Engineer: What surface does this 66-residue minibinder cover on its target, an SRPBCC family protein?

The target sequence: MPVTVTTRIAAAPEAVWDLVADITRMGQWSPETTRCRWLTEPPGPRVGARFTGANAHRGRRWRTVCTVVAADRGREFSFDVVGAGFLAVARWTYTFRPVDGGCEVTETYTDRRGPALKLFGIAALGITDRDAHNRRTMTETLARLRAAAQA

The starting binder: NPEAAAALAEAIAMLIKVDQEDPDTEESEHKEARLYDILGSMADNYDAGDFDRVKELFEELKKVAN

In silico complex, binder last:
């Protein structure tokens, strides 16, 4: 089941999109991601571009490798994620919808792990309540994004 | 298939260790991207039942990790 969080931001959809699509700033919004860097040259948010993320939570560190799958300015930014330490294979999607006075931003996490990785995740890492965890971190991400966009 | 399952589990453990130990450089991040591509292929082939391919991919993953 996808996890979805929505918030309203008093800024233009394109302006909020620009903040999200600049993955080098993701450490400013995400409570877990500390740094991201483009791997693909030229750097920038386009379909097929790849970037890495450095992440930390409760004293654990891990890295992710991401591939942009949608980069429609002011409408959608989406990327696929693979990471071993949190055992993530997922799609993250941000959609942006104009509303009176700003933008409605929706963040969606979709688990894309196959059966083998799901089994190893439970057996090796004991992760059984990922949706609640993701909902909390996604809510915080959108709150920080809103604060930055409205400053 | 116990050999293929062990290979996949060990590959996951190796990448967790790589994440902790490798320097935070552009070269290291390109290496990690290759490792994660191989891991993804191992998982896909395991789910498809191509256990020989899983074991071949594990050998390649070990070479790239070093």
């Amino acid at each position: 089941m996808p996890v979805t969080v929505t918030t309203r931001i008093a800024a233009a959809p394109e302006a909020v999109w620009d903040l999200v699509a600049d993955i080098t700033r993701m450490g400013q919004w995400s409570p877990e991601t500390t740094r991201c860097r483009w791997l693909t040259e030229p750097p920038g948010p386009r379909v097929g571009a790849r970037f890495t993320g450095a992440n930390a939570h409760r004293g654990r560190r891990w890295r992710t490798v991401c591939t942009v799958v949608a980069a429609d300015r002011g409408r959608e930014f989406s990327f696929d994620v693979v990471g071993a330490g949190f055992l993530a294979v997922a799609r993250w999607t941000y959609t942006f919808r104009p509303v009176d006075g700003g933008c409605e931003v929706t963040e969606t996490y979709t688990d894309r792990r196959g059966p083998a990785l799901k089994l190893f995740g439970i057996a090796a890492l004991g992760i059984t309540d990922r949706d609640a965890h993701n909902r909390r971190t996604m809510t915080e991400t959108l709150a920080r994004l809103r604060a930055a966009a409205q400053a | 298939n116990p050999e293929a399952a062990a290979a996949l589990a060990e590959a996951i453990a190796m990448l967790i260790k790589v994440d902790q130990e490798d320097p935070d450089t552009e070269e290291s991040e390109h290496k990690e991207a290759r490792l994660y591509d191989i891991l993804g292929s191992m998982a896909d082939n395991y789910d498809a039942g191509d256990f020989d391919r899983v074991k071949e991919l594990f050998e390649e993953l070990k070479k790239v990790a070093n």

Analyst: Its helices lie across arginine-rich strands and a neighbouring hydrophobic patch. All structures and binding changes here are computed predictions, not observations.

Engineer: What does Q20->I do in the binder's first helix?

Analyst: Predicted affinity holds level. Glutamine hydrogen-bonds to the backbone of target R61, while isoleucine finds no lasting partner, so that bond seems dispensable. The parent sequence stays.

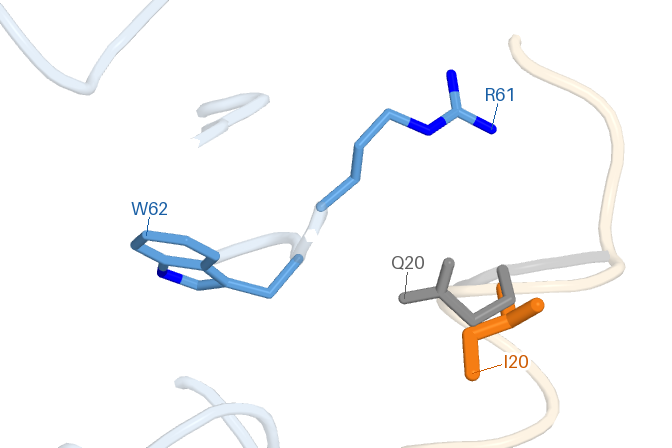
Q20->I beside target R61 and W62, with the old side chain gray, the new one orange and target residues blue. Only one of the repeated predictions is pictured each time, with dashes for its possible hydrogen bonds; the text goes by what most predictions agree on, which may be fewer bonds.

Engineer: And A33->H, in the second helix?

Analyst: That is expected to hurt. Alanine rests against target V65, and with histidine the binder cannot be placed reliably. The ring may be too bulky.

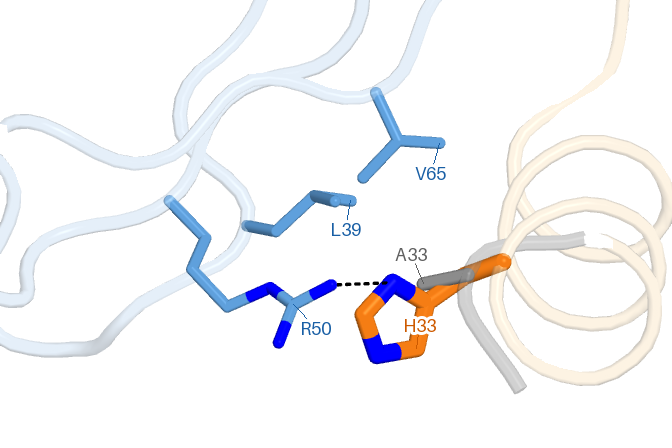
A33->H near target L39, R50 and V65.

Engineer: How about D24->S, E29->N, D37->E and D47->I together?

Analyst: The mutant underperforms in silico, and its placement is uncertain. In the parent sequence, D24 pairs with target R35, E29 with R35 and R37, and D37 with R50, while D47 hydrogen-bonds to the backbone of target A116. Losing complementary charge could explain it, but no substitution can be singled out.

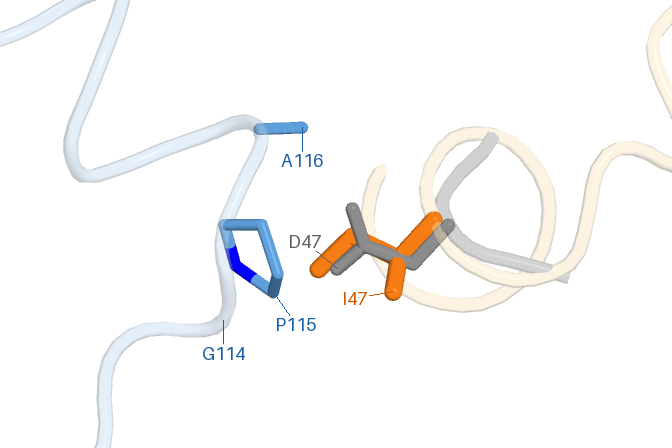
D47->I, overlaid on the parent pose, near target G114, P115 and A116.

Engineer: What happens with I16->F?

Analyst: Expected affinity is about the same. Contact moves from target A84 to adjacent G85, so the larger side chain seems only to trade one loop contact for another. I16 stays.

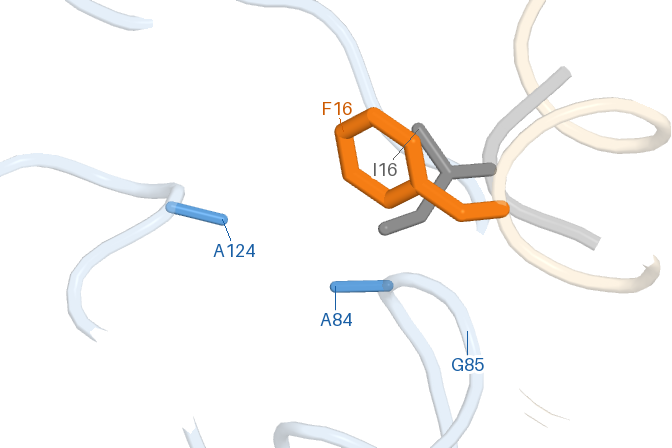
I16->F near target A84, G85 and A124.

Engineer: Take Q20->W, P23->Y, D24->S and D47->H as a set.

Analyst: The modelled interface deteriorates. Hydrogen bonds to target R61 and R63 disappear, as does the salt bridge from binder D24, and H47 meets target R112 instead of P115 and A116. The binder shifts: its I12 leaves target F120 for V82 and A84, and its E29 loses its salt bridges. A new one between binder E32 and target R37 apparently cannot compensate.

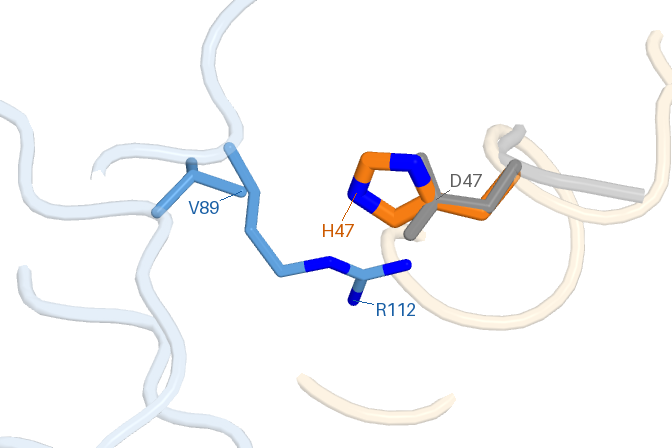
D47->H near target V89 and R112, with the old binder overlaid on the new pose.

Engineer: What of I12->S, S28->Q, Y36->Q and D37->W?

Analyst: Predicted affinity falls sharply, and no dependable pose emerges. Binder S28 only grazes the target, but I12 normally lies against target L87 and F120, and D37 pairs with R50. Binder Y36 spreads over target R63 to V65 and V82 to A84, hydrogen-bonding to the R63 backbone. Losing that ring is plausibly costly, though its share is not isolated.

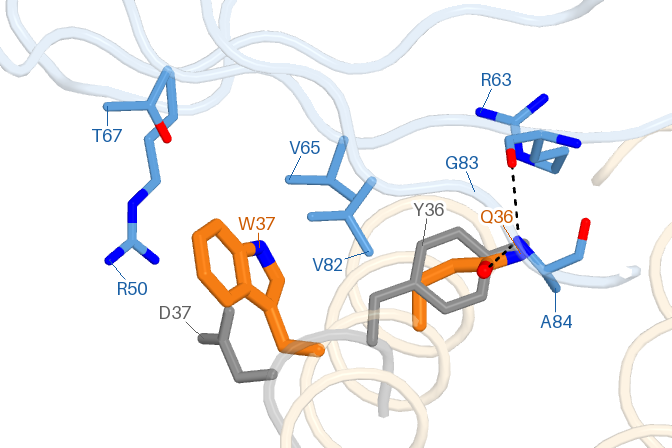
Y36->Q and D37->W near target R50, R63, V65 and V82.

Engineer: And E32->I alone?

Analyst: It is expected to enhance affinity, and this mutant becomes the parent sequence. Isoleucine gives up glutamate's salt bridge to target R63 but still leans on that residue, whose long hydrocarbon stem probably suits a nonpolar neighbour. Binder D19 now pairs with the R63 charge, and binder D24 gains a salt bridge to target R37.

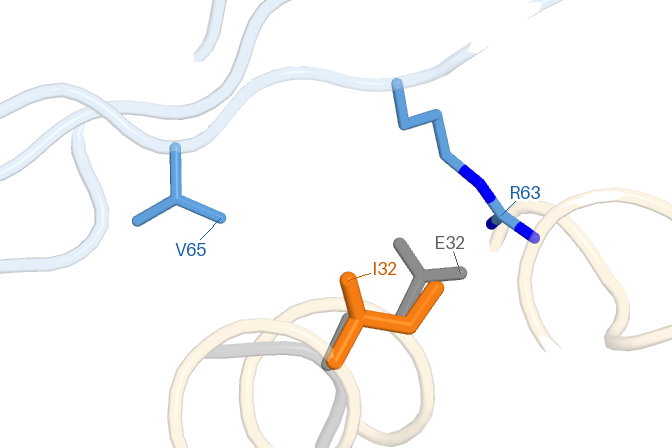
E32->I beside target R63 and V65.

Engineer: On that background, what do L15->I, D19->N, E29->D and I32->V do?

Analyst: Predicted affinity rises, and all four enter the parent sequence. N19 loses its salt bridge to target R63 but keeps a hydrogen bond to its backbone. The shorter D29 picks up R63 while retaining target R35, R37 and T52. V32 still touches R63, and I15 remains peripheral.

Nearby, binder T25 and E26 engage target R37 and binder S28 bonds to R63, while the backbones of binder D22 and P23 release it. The rearranged network may fit the arginines better, but credit belongs to the set.

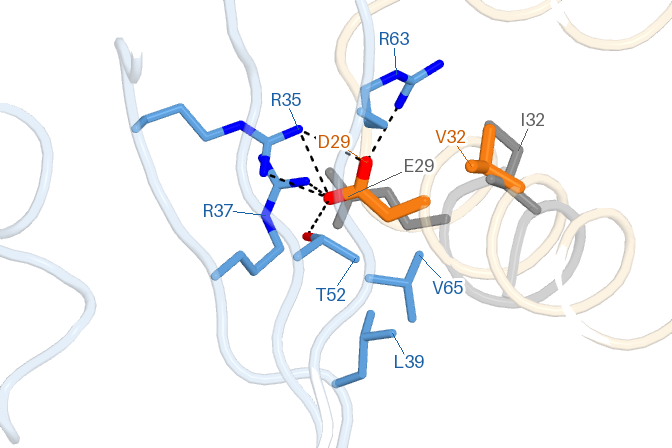
E29->D and I32->V among target R35, R37, T52, R63 and V65.

Engineer: How do A9->D, Q20->N, D24->L and E26->P fare?

Analyst: Together they are expected to reduce affinity. N20 loses glutamine's hydrogen bonds to target G59 and R61, and L24 exchanges the R35 salt bridge for contact with target A54 and R63. D9 puts a charge against target F120, while P26 still touches R37 but may strain its own helix. Any of these could contribute.

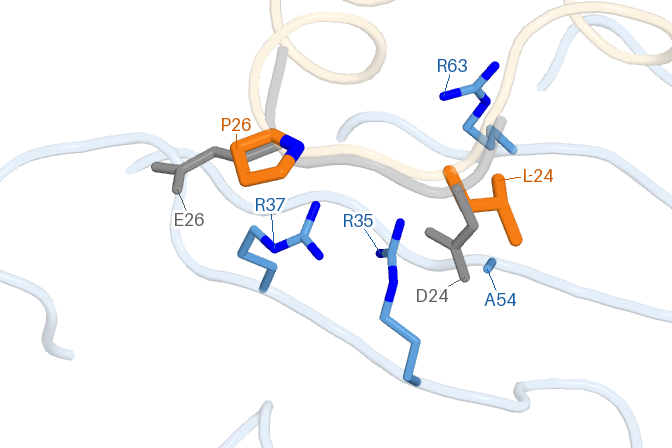
D24->L and E26->P near target R35, R37, A54 and R63.

Engineer: What about E26->H?

Analyst: It is neutral in silico and is not carried forward. Histidine lies against target R37 as glutamate does, suggesting that this contact needs no negative charge.

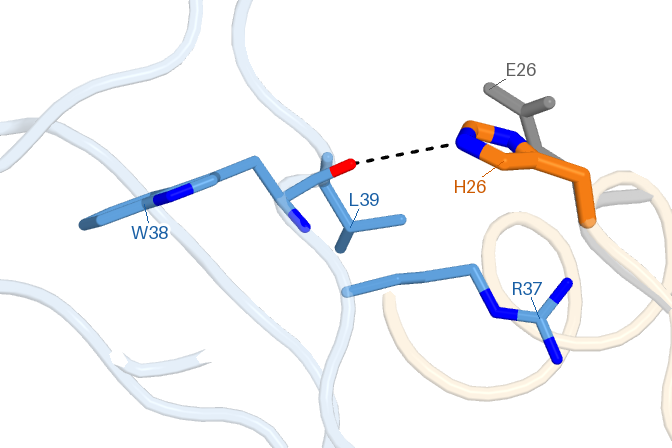
E26->H beside target R37, W38 and L39.

Engineer: And V32->L?

Analyst: Predicted affinity hardly moves, so valine stays. Leucine also touches target R63. Some neighbouring contacts lapse, including binder N19 with target W62 and binder Y36 with R63, at no evident net cost.

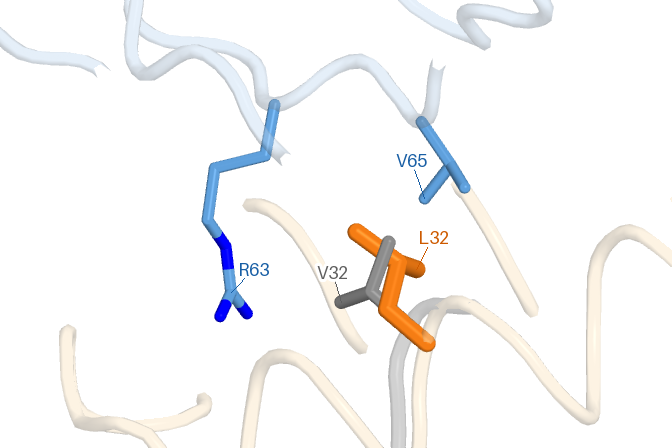
V32->L beside target R63 and V65.

Engineer: What does D22->P do in the binder's loop?

Analyst: The modelled interface deteriorates. Proline settles against target R63, which aspartate only brushes, and binder P23 regains its backbone bond there. However, binder Q20 loses its bond to the target R61 backbone, and binder S28 its bond to R63. A stiffer loop may hold those neighbours less favorably.

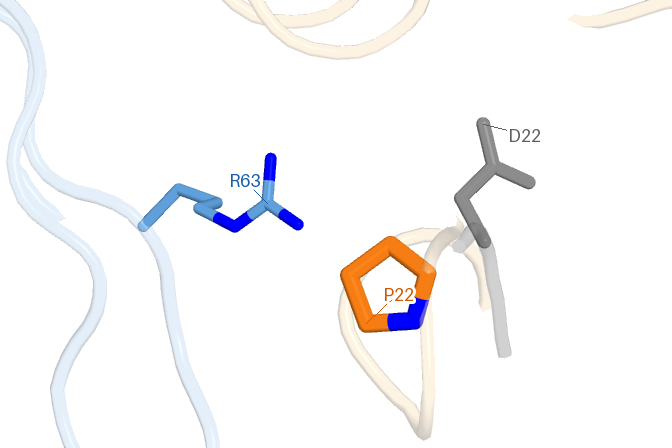
D22->P beside target R63.

Engineer: How does A33->Q compare?

Analyst: It underperforms the parent sequence in silico, despite keeping target V65 and reaching R50. Histidine is also unfavorable here, so the position probably has room only for something small.

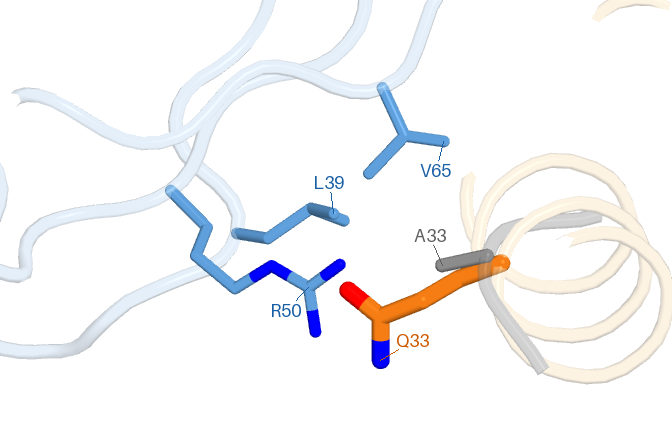
A33->Q near target L39, R50 and V65.

Engineer: What follows from E26->F?

Analyst: No real change in affinity is expected, and E26 stays. Phenylalanine rests on target R37 like glutamate and histidine, so quite different side chains seem to serve.

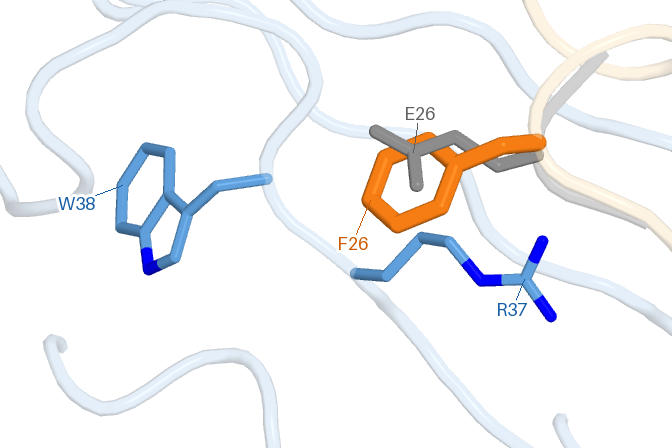
E26->F beside target R37 and W38.

Engineer: And G40->V?

Analyst: That is expected to help, and it joins the parent sequence. Glycine makes no persistent contact, whereas valine reaches target V82. It probably fills a hydrophobic gap, and replacing flexible glycine may also steady the second helix.

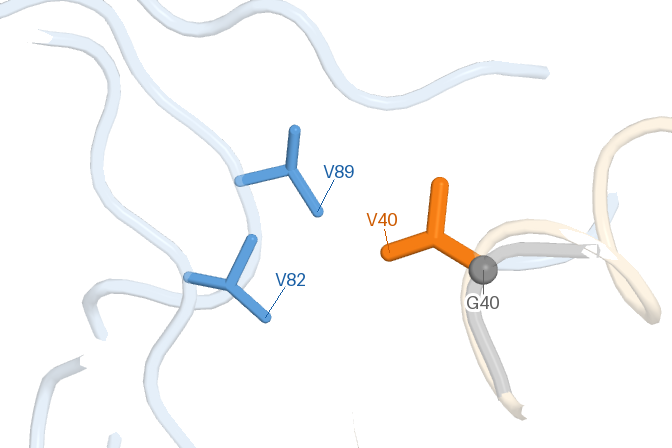
G40->V near target V82 and V89.

Engineer: What does A5->L do?

Analyst: Predicted affinity is essentially unchanged, so A5 stays. Leucine sits against target F120, which alanine scarcely reaches. Elsewhere, binder N19 gains a hydrogen bond to target R63 and binder D47 loses packing with A116. The contacts do not clearly explain the tie.

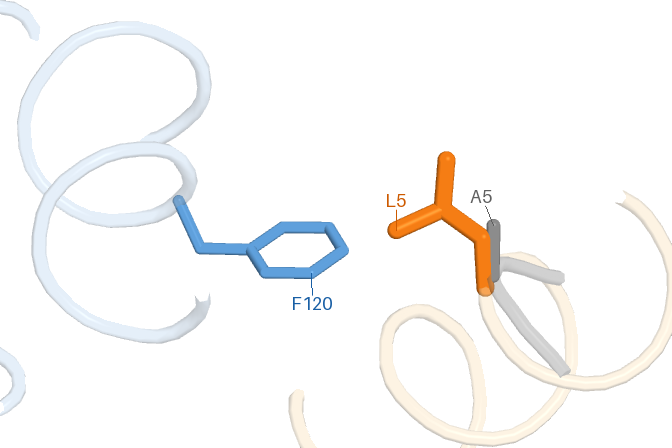
A5->L beside target F120.

Engineer: Which design ranks highest overall?

Analyst: The one carrying L15->I, D19->N, E29->D, E32->V and G40->V. It far outperforms the start in silico, with a confidently modelled interface.

Its sequence: NPEAAAALAEAIAMIIKVNQEDPDTEESDHKVARLYDILVSMADNYDAGDFDRVKELFEELKKVAN

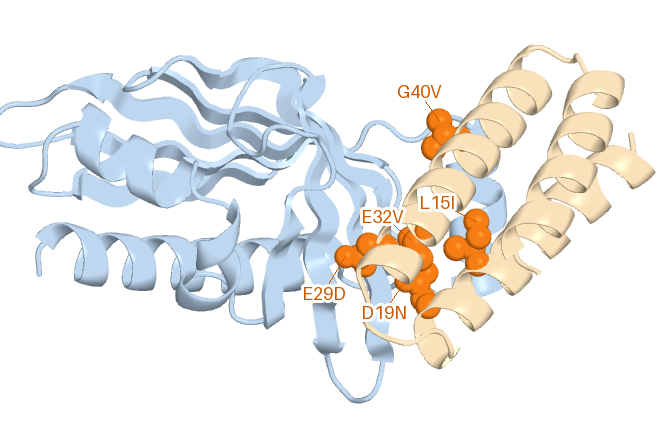
The final complex, with the target pale blue, the binder pale orange and side chains that differ from the start as orange spheres.

Engineer: So what does this target want from a binder?

Analyst: The predictions favor acids facing its arginines: binder D24 at target R35, D29 among R35, R37 and R63, and D37 at R50. Along the second helix, they favor an aliphatic residue at 32 against target R63, a small alanine at 33 against V65, and valine at 40 against V82. Binder Y36 makes broad central contact, I12 covers target F120, and D47 bonds to the target A116 backbone, though the evidence for these, as for the other acids, comes from combined substitutions.

Binder positions 5, 16, 20 and 26 tolerate the single substitutions discussed without predicted gain. The predictions argue against enlarging residue 33, putting proline at 22, or replacing several of the acidic and hydrophobic anchors at once.